A phenylalanine on a short helix, next to the exposed edge of a β-sheet, marks this site on a bilaterian rRNA adenine N(6)-methyltransferase. The starting design, a 77-residue minibinder, pairs its first strand with that edge and lays a helix alongside. All structures and effects on binding described here come from computer prediction, not from experiments.

Target: MFQREFALRLVAKPGDKSYCKLSINTQLLARVDHLMKVGKNNFGPPPEVESSVVRIEPKNPPPPINFQEWDGLVRITFVRKNKTLSAAFKSSAVQQLLEKNYGIHCSIHNIIIPEDFSIADKIQQILTSTGFSDKRAHSMDIDDFMRLLHGFNAEGIHFS

Starting binder: RFRFDDDDEVSVVYVFVRFKNFDPAFLRRLLAALSSYADDDDDDDDVGVAFDVREYDDDDGDRSAIITVYVYRRRRQ

Here is the predicted structure of the unmutated complex.
Amino acid sequence: MFQREFALRLVAKPGDKSYCKLSINTQLLARVDHLMKVGKNNFGPPPEVESSVVRIEPKNPPPPINFQEWDGLVRITFVRKNKTLSAAFKSSAVQQLLEKNYGIHCSIHNIIIPEDFSIADKIQQILTSTGFSDKRAHSMDIDDFMRLLHGFNAEGIHFS
Amino acid sequence: RFRFDDDDEVSVVYVFVRFKNFDPAFLRRLLAALSSYADDDDDDDDVGVAFDVREYDDDDGDRSAIITVYVYRRRRQ
């Protein structure tokens, strides 16, 4: 059952029970085809245990995205993939990370952070302006996450 | 090579990767993505993922890879 579940996660689409970090990260990088049978045909050693076969074809050109930033965003949102994004970003650990990175961004760009600055308010403003505040990672596709990541990065919020 | 105890539960997935132009950086990113399977299972600390990667030239002379993914559960002692 492990091998079938692993393969199902690789090909899962938004809304599927198996949709998870593995799904979206693999499908960002490649086209994925699940081959259900391991036969006596041309693949690998003969099966002595129940096996799944998956074919992966790298995307060319590669996606126009910084993978470290992408992975940081996806890790936050898929911790509890059925929570709203606004709920996911209320985590103290998430806010501390983003505030630290925002401080570095502002230092590099000579931006003065106001005394009344709230990282929580800035995050919520971005979630609202991009339209994703009430969305859940489980229902979001690659294009949704790309738009969300661009929305954060445009405001100087970085995940890596 | 990774070694498994007789008591470990092990399952295998074969992942065939076809390249038009071989890209080792893609392979590293793919392996990182595949490793997240173990990270997604936060209620089961004994689940792990291990890889064996073999590269080969296909019939057209293009470089390809087979990733043998070992999904395993160690028994508690």

## Trial 1: Ser11Glu

Ser11, on the binder's first strand, touches target Phe2 and hydrogen-bonds to Gln3. Swapping it for glutamate is predicted to improve binding greatly, and the swap is kept. Glu11 lies against target Phe2, Arg4 and Phe6 and hydrogen-bonds to the backbone of Glu5, Phe6 and Ala7. Its longer reach probably lets it cap the free amide groups where that helix begins.

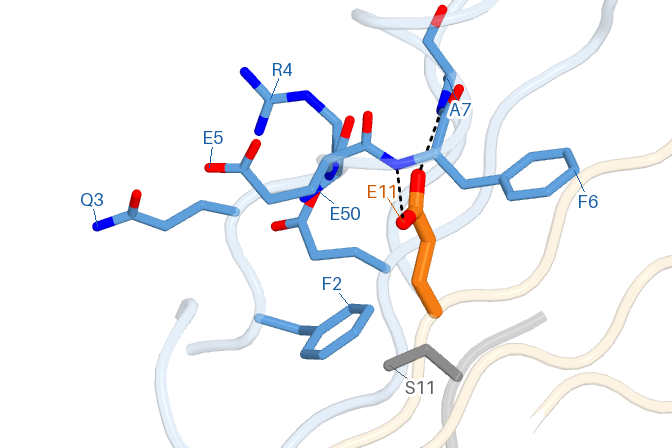
Ser11Glu near target Phe2 through Ala7, with the old side chain gray, the new one orange and target residues blue. Only one of the repeated predictions is pictured each time, with dashes for its possible hydrogen bonds; the text goes by what most predictions agree on, which may be fewer bonds.

## Trial 2: Phe26Leu

Phe26, on the binder's helix, rests against target Leu29, Ala30, Ile56 and Pro58. With leucine there, the design ranks lower, so phenylalanine stays. Leu26 reaches only Leu29 and Pro58, and seems too small to cover this hydrophobic patch.

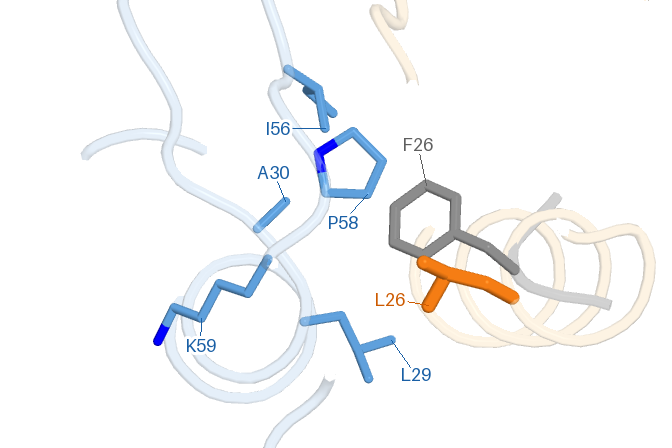
Phe26Leu with target Leu29, Ala30, Ile56 and Pro58.

## Trial 3: Val17Ile

The binder's first strand meets target Pro58 through Val17. Isoleucine ranks about level and is not adopted. It touches the same proline, and its extra carbon finds no new partner.

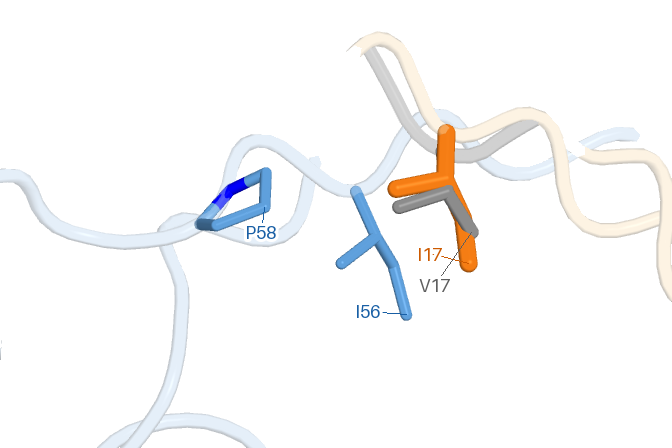
Val17Ile beside target Ile56 and Pro58.

## Trial 4: Arg18Pro

Arg18, late in the binder's first strand, forms a backbone hydrogen bond with target Ile56 and a salt bridge with Glu57, while lying against the like-charged Arg55. Proline ranks higher and joins the best design so far. Pro18 gives up both bonds but sits against Arg55 and Glu57. Relief of charge repulsion, perhaps with a stiffer strand end, may outweigh those losses.

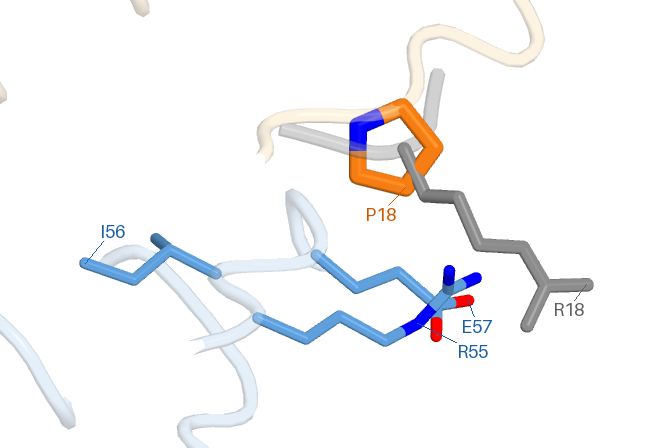
Arg18Pro with target Arg55, Ile56 and Glu57.

## Trial 5: Val15Leu

Val15, midway along the binder's pairing strand, contacts target Ile56. Leucine leaves predicted binding essentially unchanged, and valine is retained. Leu15 also reaches target Val54, but valine's greater preference for strands may offset that gain.

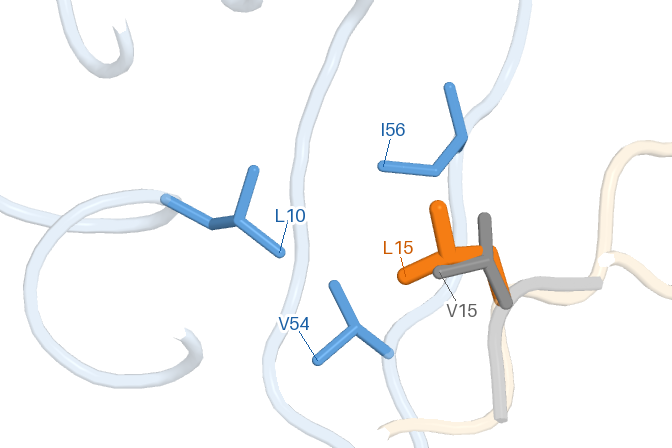
Val15Leu near target Leu10, Val54 and Ile56.

## Trial 6: Arg73Lys

On the binder's third strand, Arg73 touches target Phe2 and forms a salt bridge with Glu5. The lysine version ranks much the same and is set aside. Lys73 keeps the Phe2 contact without the bridge, suggesting that this charge pair contributes little.

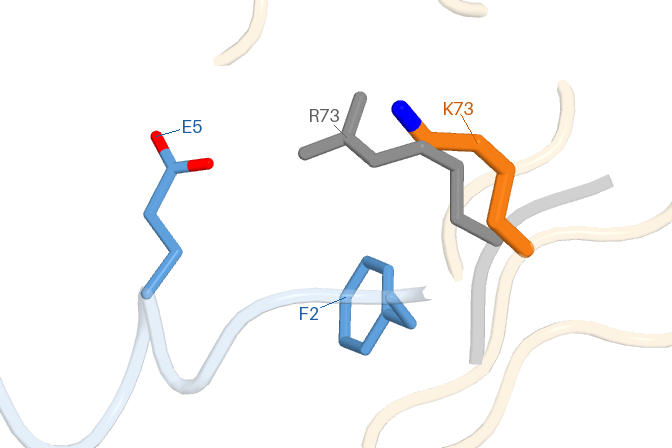
Arg73Lys with target Phe2 and Glu5.

## Trial 7: Val12Pro

Val12, in the binder's first strand, touches target Val49 and makes backbone hydrogen bonds with Glu50 and Ser52. Proline is predicted to impair binding severely and is dropped. Pro12 only grazes Ser52, and binder Glu11 loses its bonds to target Glu5 and Phe6. Lacking an amide hydrogen, proline probably breaks the strand pairing here and unseats its neighbour.

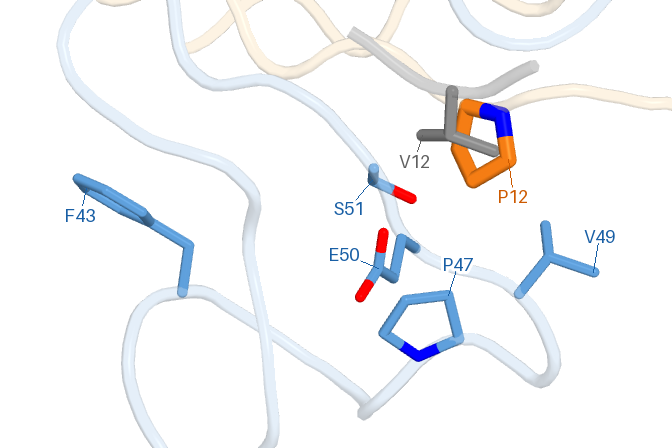
Val12Pro alongside target Val49, Glu50 and Ser51.

## Trial 8: Val71Ile

Val71 extends from the binder's third strand to target Phe6. The ranking hardly moves with isoleucine, so valine remains. Ile71 meets the same ring and nothing more; either branched side chain appears sufficient.

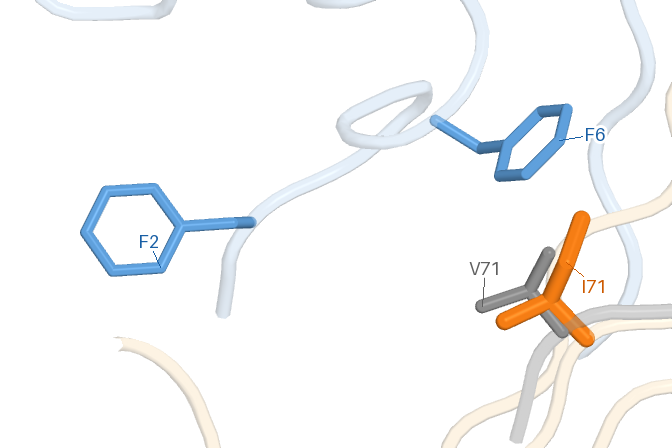
Val71Ile near target Phe2 and Phe6.

## Trial 9: Glu11Phe

Binder Glu11 touches target Arg4 and Phe6 and hydrogen-bonds to the backbone from Glu5 to Ala7. Phenylalanine ranks about equal, and glutamate stays. Phe11 loses those bonds but spreads across target Gln3, Arg4, Glu50, Ser51 and Ser52. Broad packing apparently substitutes for helix capping, so both residues may benefit from reaching farther than serine.

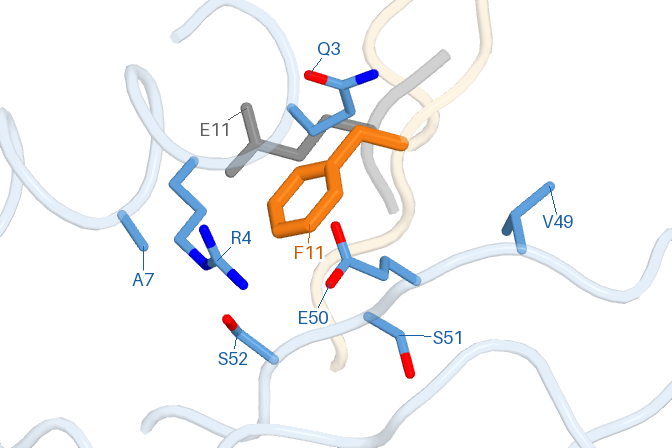
Glu11Phe with target Gln3, Arg4 and Glu50 through Ser52.

## Trial 10: Asp7Ser

Asp7, early in the binder's first strand, has no lasting contact with the target. Serine is predicted to improve binding and is carried forward. Ser7 makes no lasting contact either. Elsewhere, binder Val49 gains target Phe6, while the Tyr14 contact with target Ser51 and the Arg73 salt bridge disappear. These shifts do not clearly explain the gain, though thinning a run of aspartates might steady the binder.

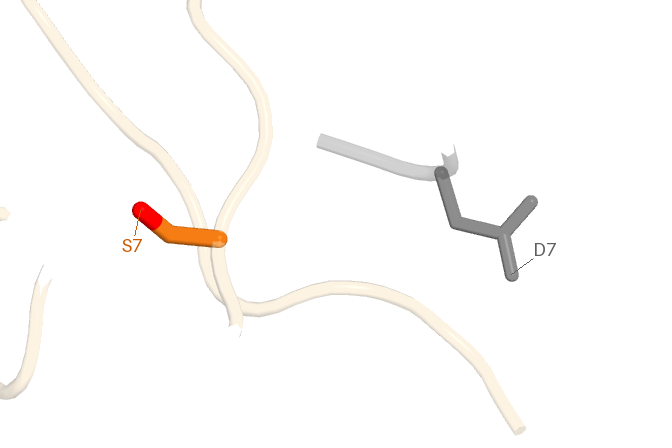
Asp7Ser, with the old binder overlaid on the new pose and no target residue near enough to draw.

## Trial 11: Phe16Val

Binder Phe16 pairs its backbone with target Val54 and Ile56 and leans on Arg55. Valine ranks lower and is not kept. Val16 preserves the pairing but loses Arg55, and binder Asp40 loses its salt bridge to target Arg9. The ring probably supplies a broad face for Arg55 that valine cannot.

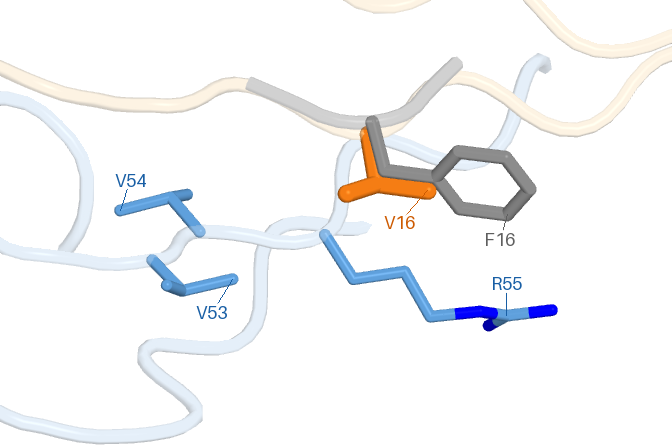
Phe16Val beside target Val53, Val54 and Arg55.

## Trial 12: Tyr14Val

Tyr14 of the binder makes backbone hydrogen bonds with target Ser52 and Val54, and its side chain covers Val53. The swap is predicted to impair binding, so tyrosine stays. Val14 holds the backbone bonds but falls short of Val53. Although valine suits strands, this position seems to need side-chain coverage too.

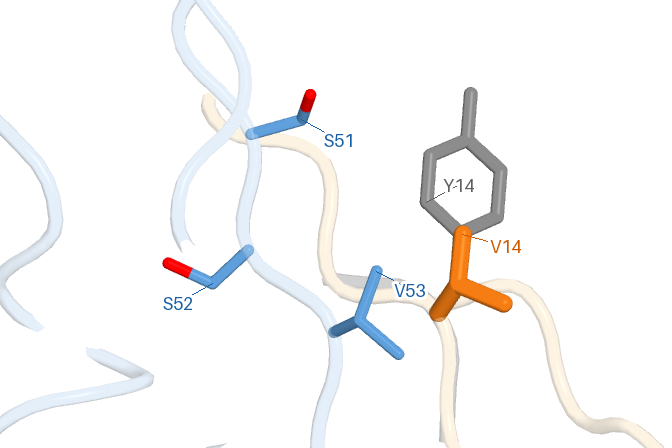
Tyr14Val with target Ser51, Ser52 and Val53.

## Trial 13: Ala33Ile

Ala33, on the binder's helix, sits against target Asn25. Isoleucine makes little difference to the ranking and is passed over. Ile33 adds target Phe67, but binder Phe26 loses target Ala30 and binder Tyr37 loses target Leu22. The added bulk may simply trade one contact for others along the helix.

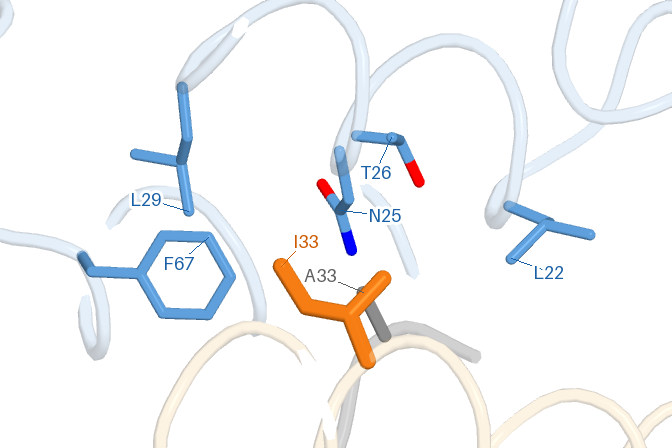
Ala33Ile among target Leu22, Asn25, Thr26, Leu29 and Phe67.

## Trial 14: Phe26Leu

In the best design so far, which now carries Ser7 and Pro18, binder Phe26 touches target Leu29, Ala30 and Pro58. Leucine again ranks lower and is discarded. Only the Pro58 contact survives, supporting the idea that this patch needs the ring's breadth.

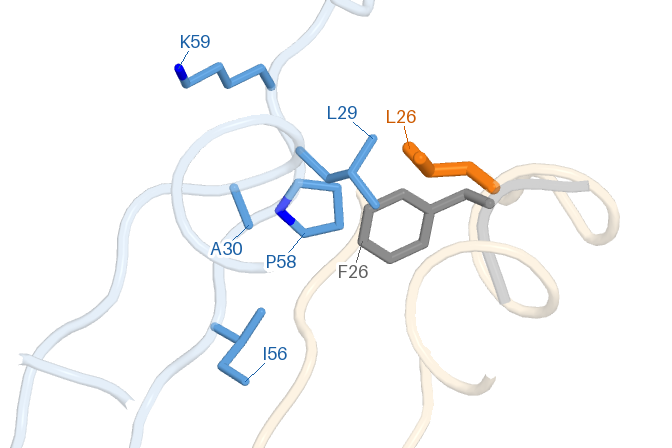
Phe26Leu near target Leu29, Ala30, Ile56 and Pro58.

## Trial 15: Val12Pro

Binder Val12 still pairs with the backbone of target Glu50 and Ser52. With proline the design ranks far lower, and valine stays. Pro12 merely brushes target Val49 and Ser52, while binder Glu11 loses its hold on target Glu5 and Phe6. Broken pairing again appears to spread to the helix cap.

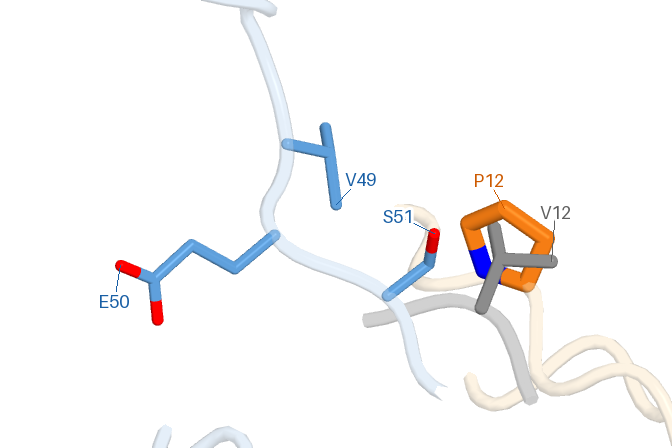
Val12Pro with target Val49, Glu50 and Ser51.

## Trial 16: Tyr37Leu

From the binder's helix, Tyr37 contacts target Phe6, Arg9 and Leu22 and hydrogen-bonds to the backbone of Arg4. Leucine is predicted to impair binding sharply and is rejected. Leu37 keeps Phe6 and Arg9 but loses Leu22 and the hydrogen bond, and binder Val49 slips off Phe6. Ring and hydroxyl may both matter, though this swap cannot separate them.

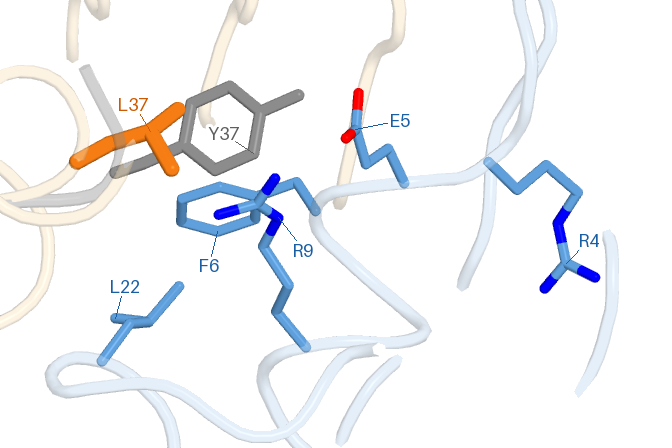
Tyr37Leu among target Arg4, Glu5, Phe6, Arg9 and Leu22.

## Trial 17: Lys20Asp

Lys20, in the loop after the binder's first strand, only skims target Asn60. Aspartate ranks lower, leaving lysine in place. Asp20 has no persistent target contact, and binder Val49 loses target Phe6. The contacts explain little, but more negative charge may be unwelcome on an already acidic binder.

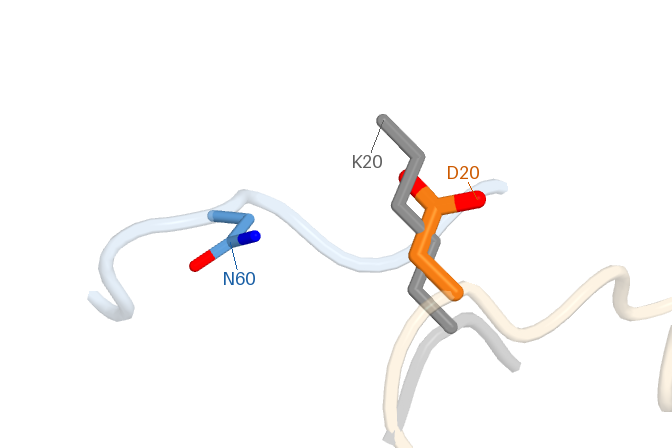
Lys20Asp near target Asn60.

## What this target wants

The best design overall is Asp7Ser+Ser11Glu+Arg18Pro. It ranks far higher than the start, and its interface is predicted with confidence.

Final binder: RFRFDDSDEVEVVYVFVPFKNFDPAFLRRLLAALSSYADDDDDDDDVGVAFDVREYDDDDGDRSAIITVYVYRRRRQ

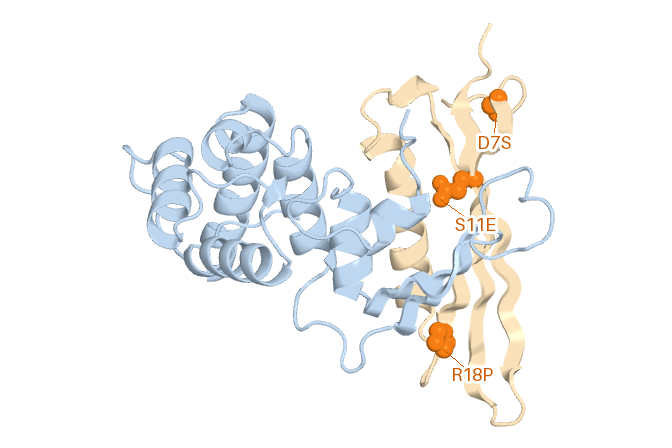
The final complex, with the target pale blue, the binder pale orange and side chains that differ from the start as orange spheres.

The predictions favor unbroken backbone pairing from binder positions 12, 14 and 16 to the target edge between Glu50 and Ile56. Aromatic side chains at 14 and 16 cover target Val53 and Arg55. Binder position 11 does well with glutamate capping the Phe6 helix, or equally with phenylalanine packing nearby. At the strand's far end, position 18, proline is preferred to an arginine beside target Arg55.

On the binder's helix, the predictions favor phenylalanine at 26 for the target's Leu29, Ala30 and Pro58 patch, and tyrosine at 37 beside target Phe6. Binder Val13, Leu34, Val49 and Val69 also surround that ring, and Asp40 forms a salt bridge with target Arg9, but none of these was varied.

Extra bulk at binder positions 15, 17, 33 and 71 brings no predicted gain, and Arg73's salt bridge looks dispensable. The predictions argue against aspartate at 7 or 20, against smaller aliphatic residues at 14, 16 and 26, and most strongly against proline at 12 or leucine at 37.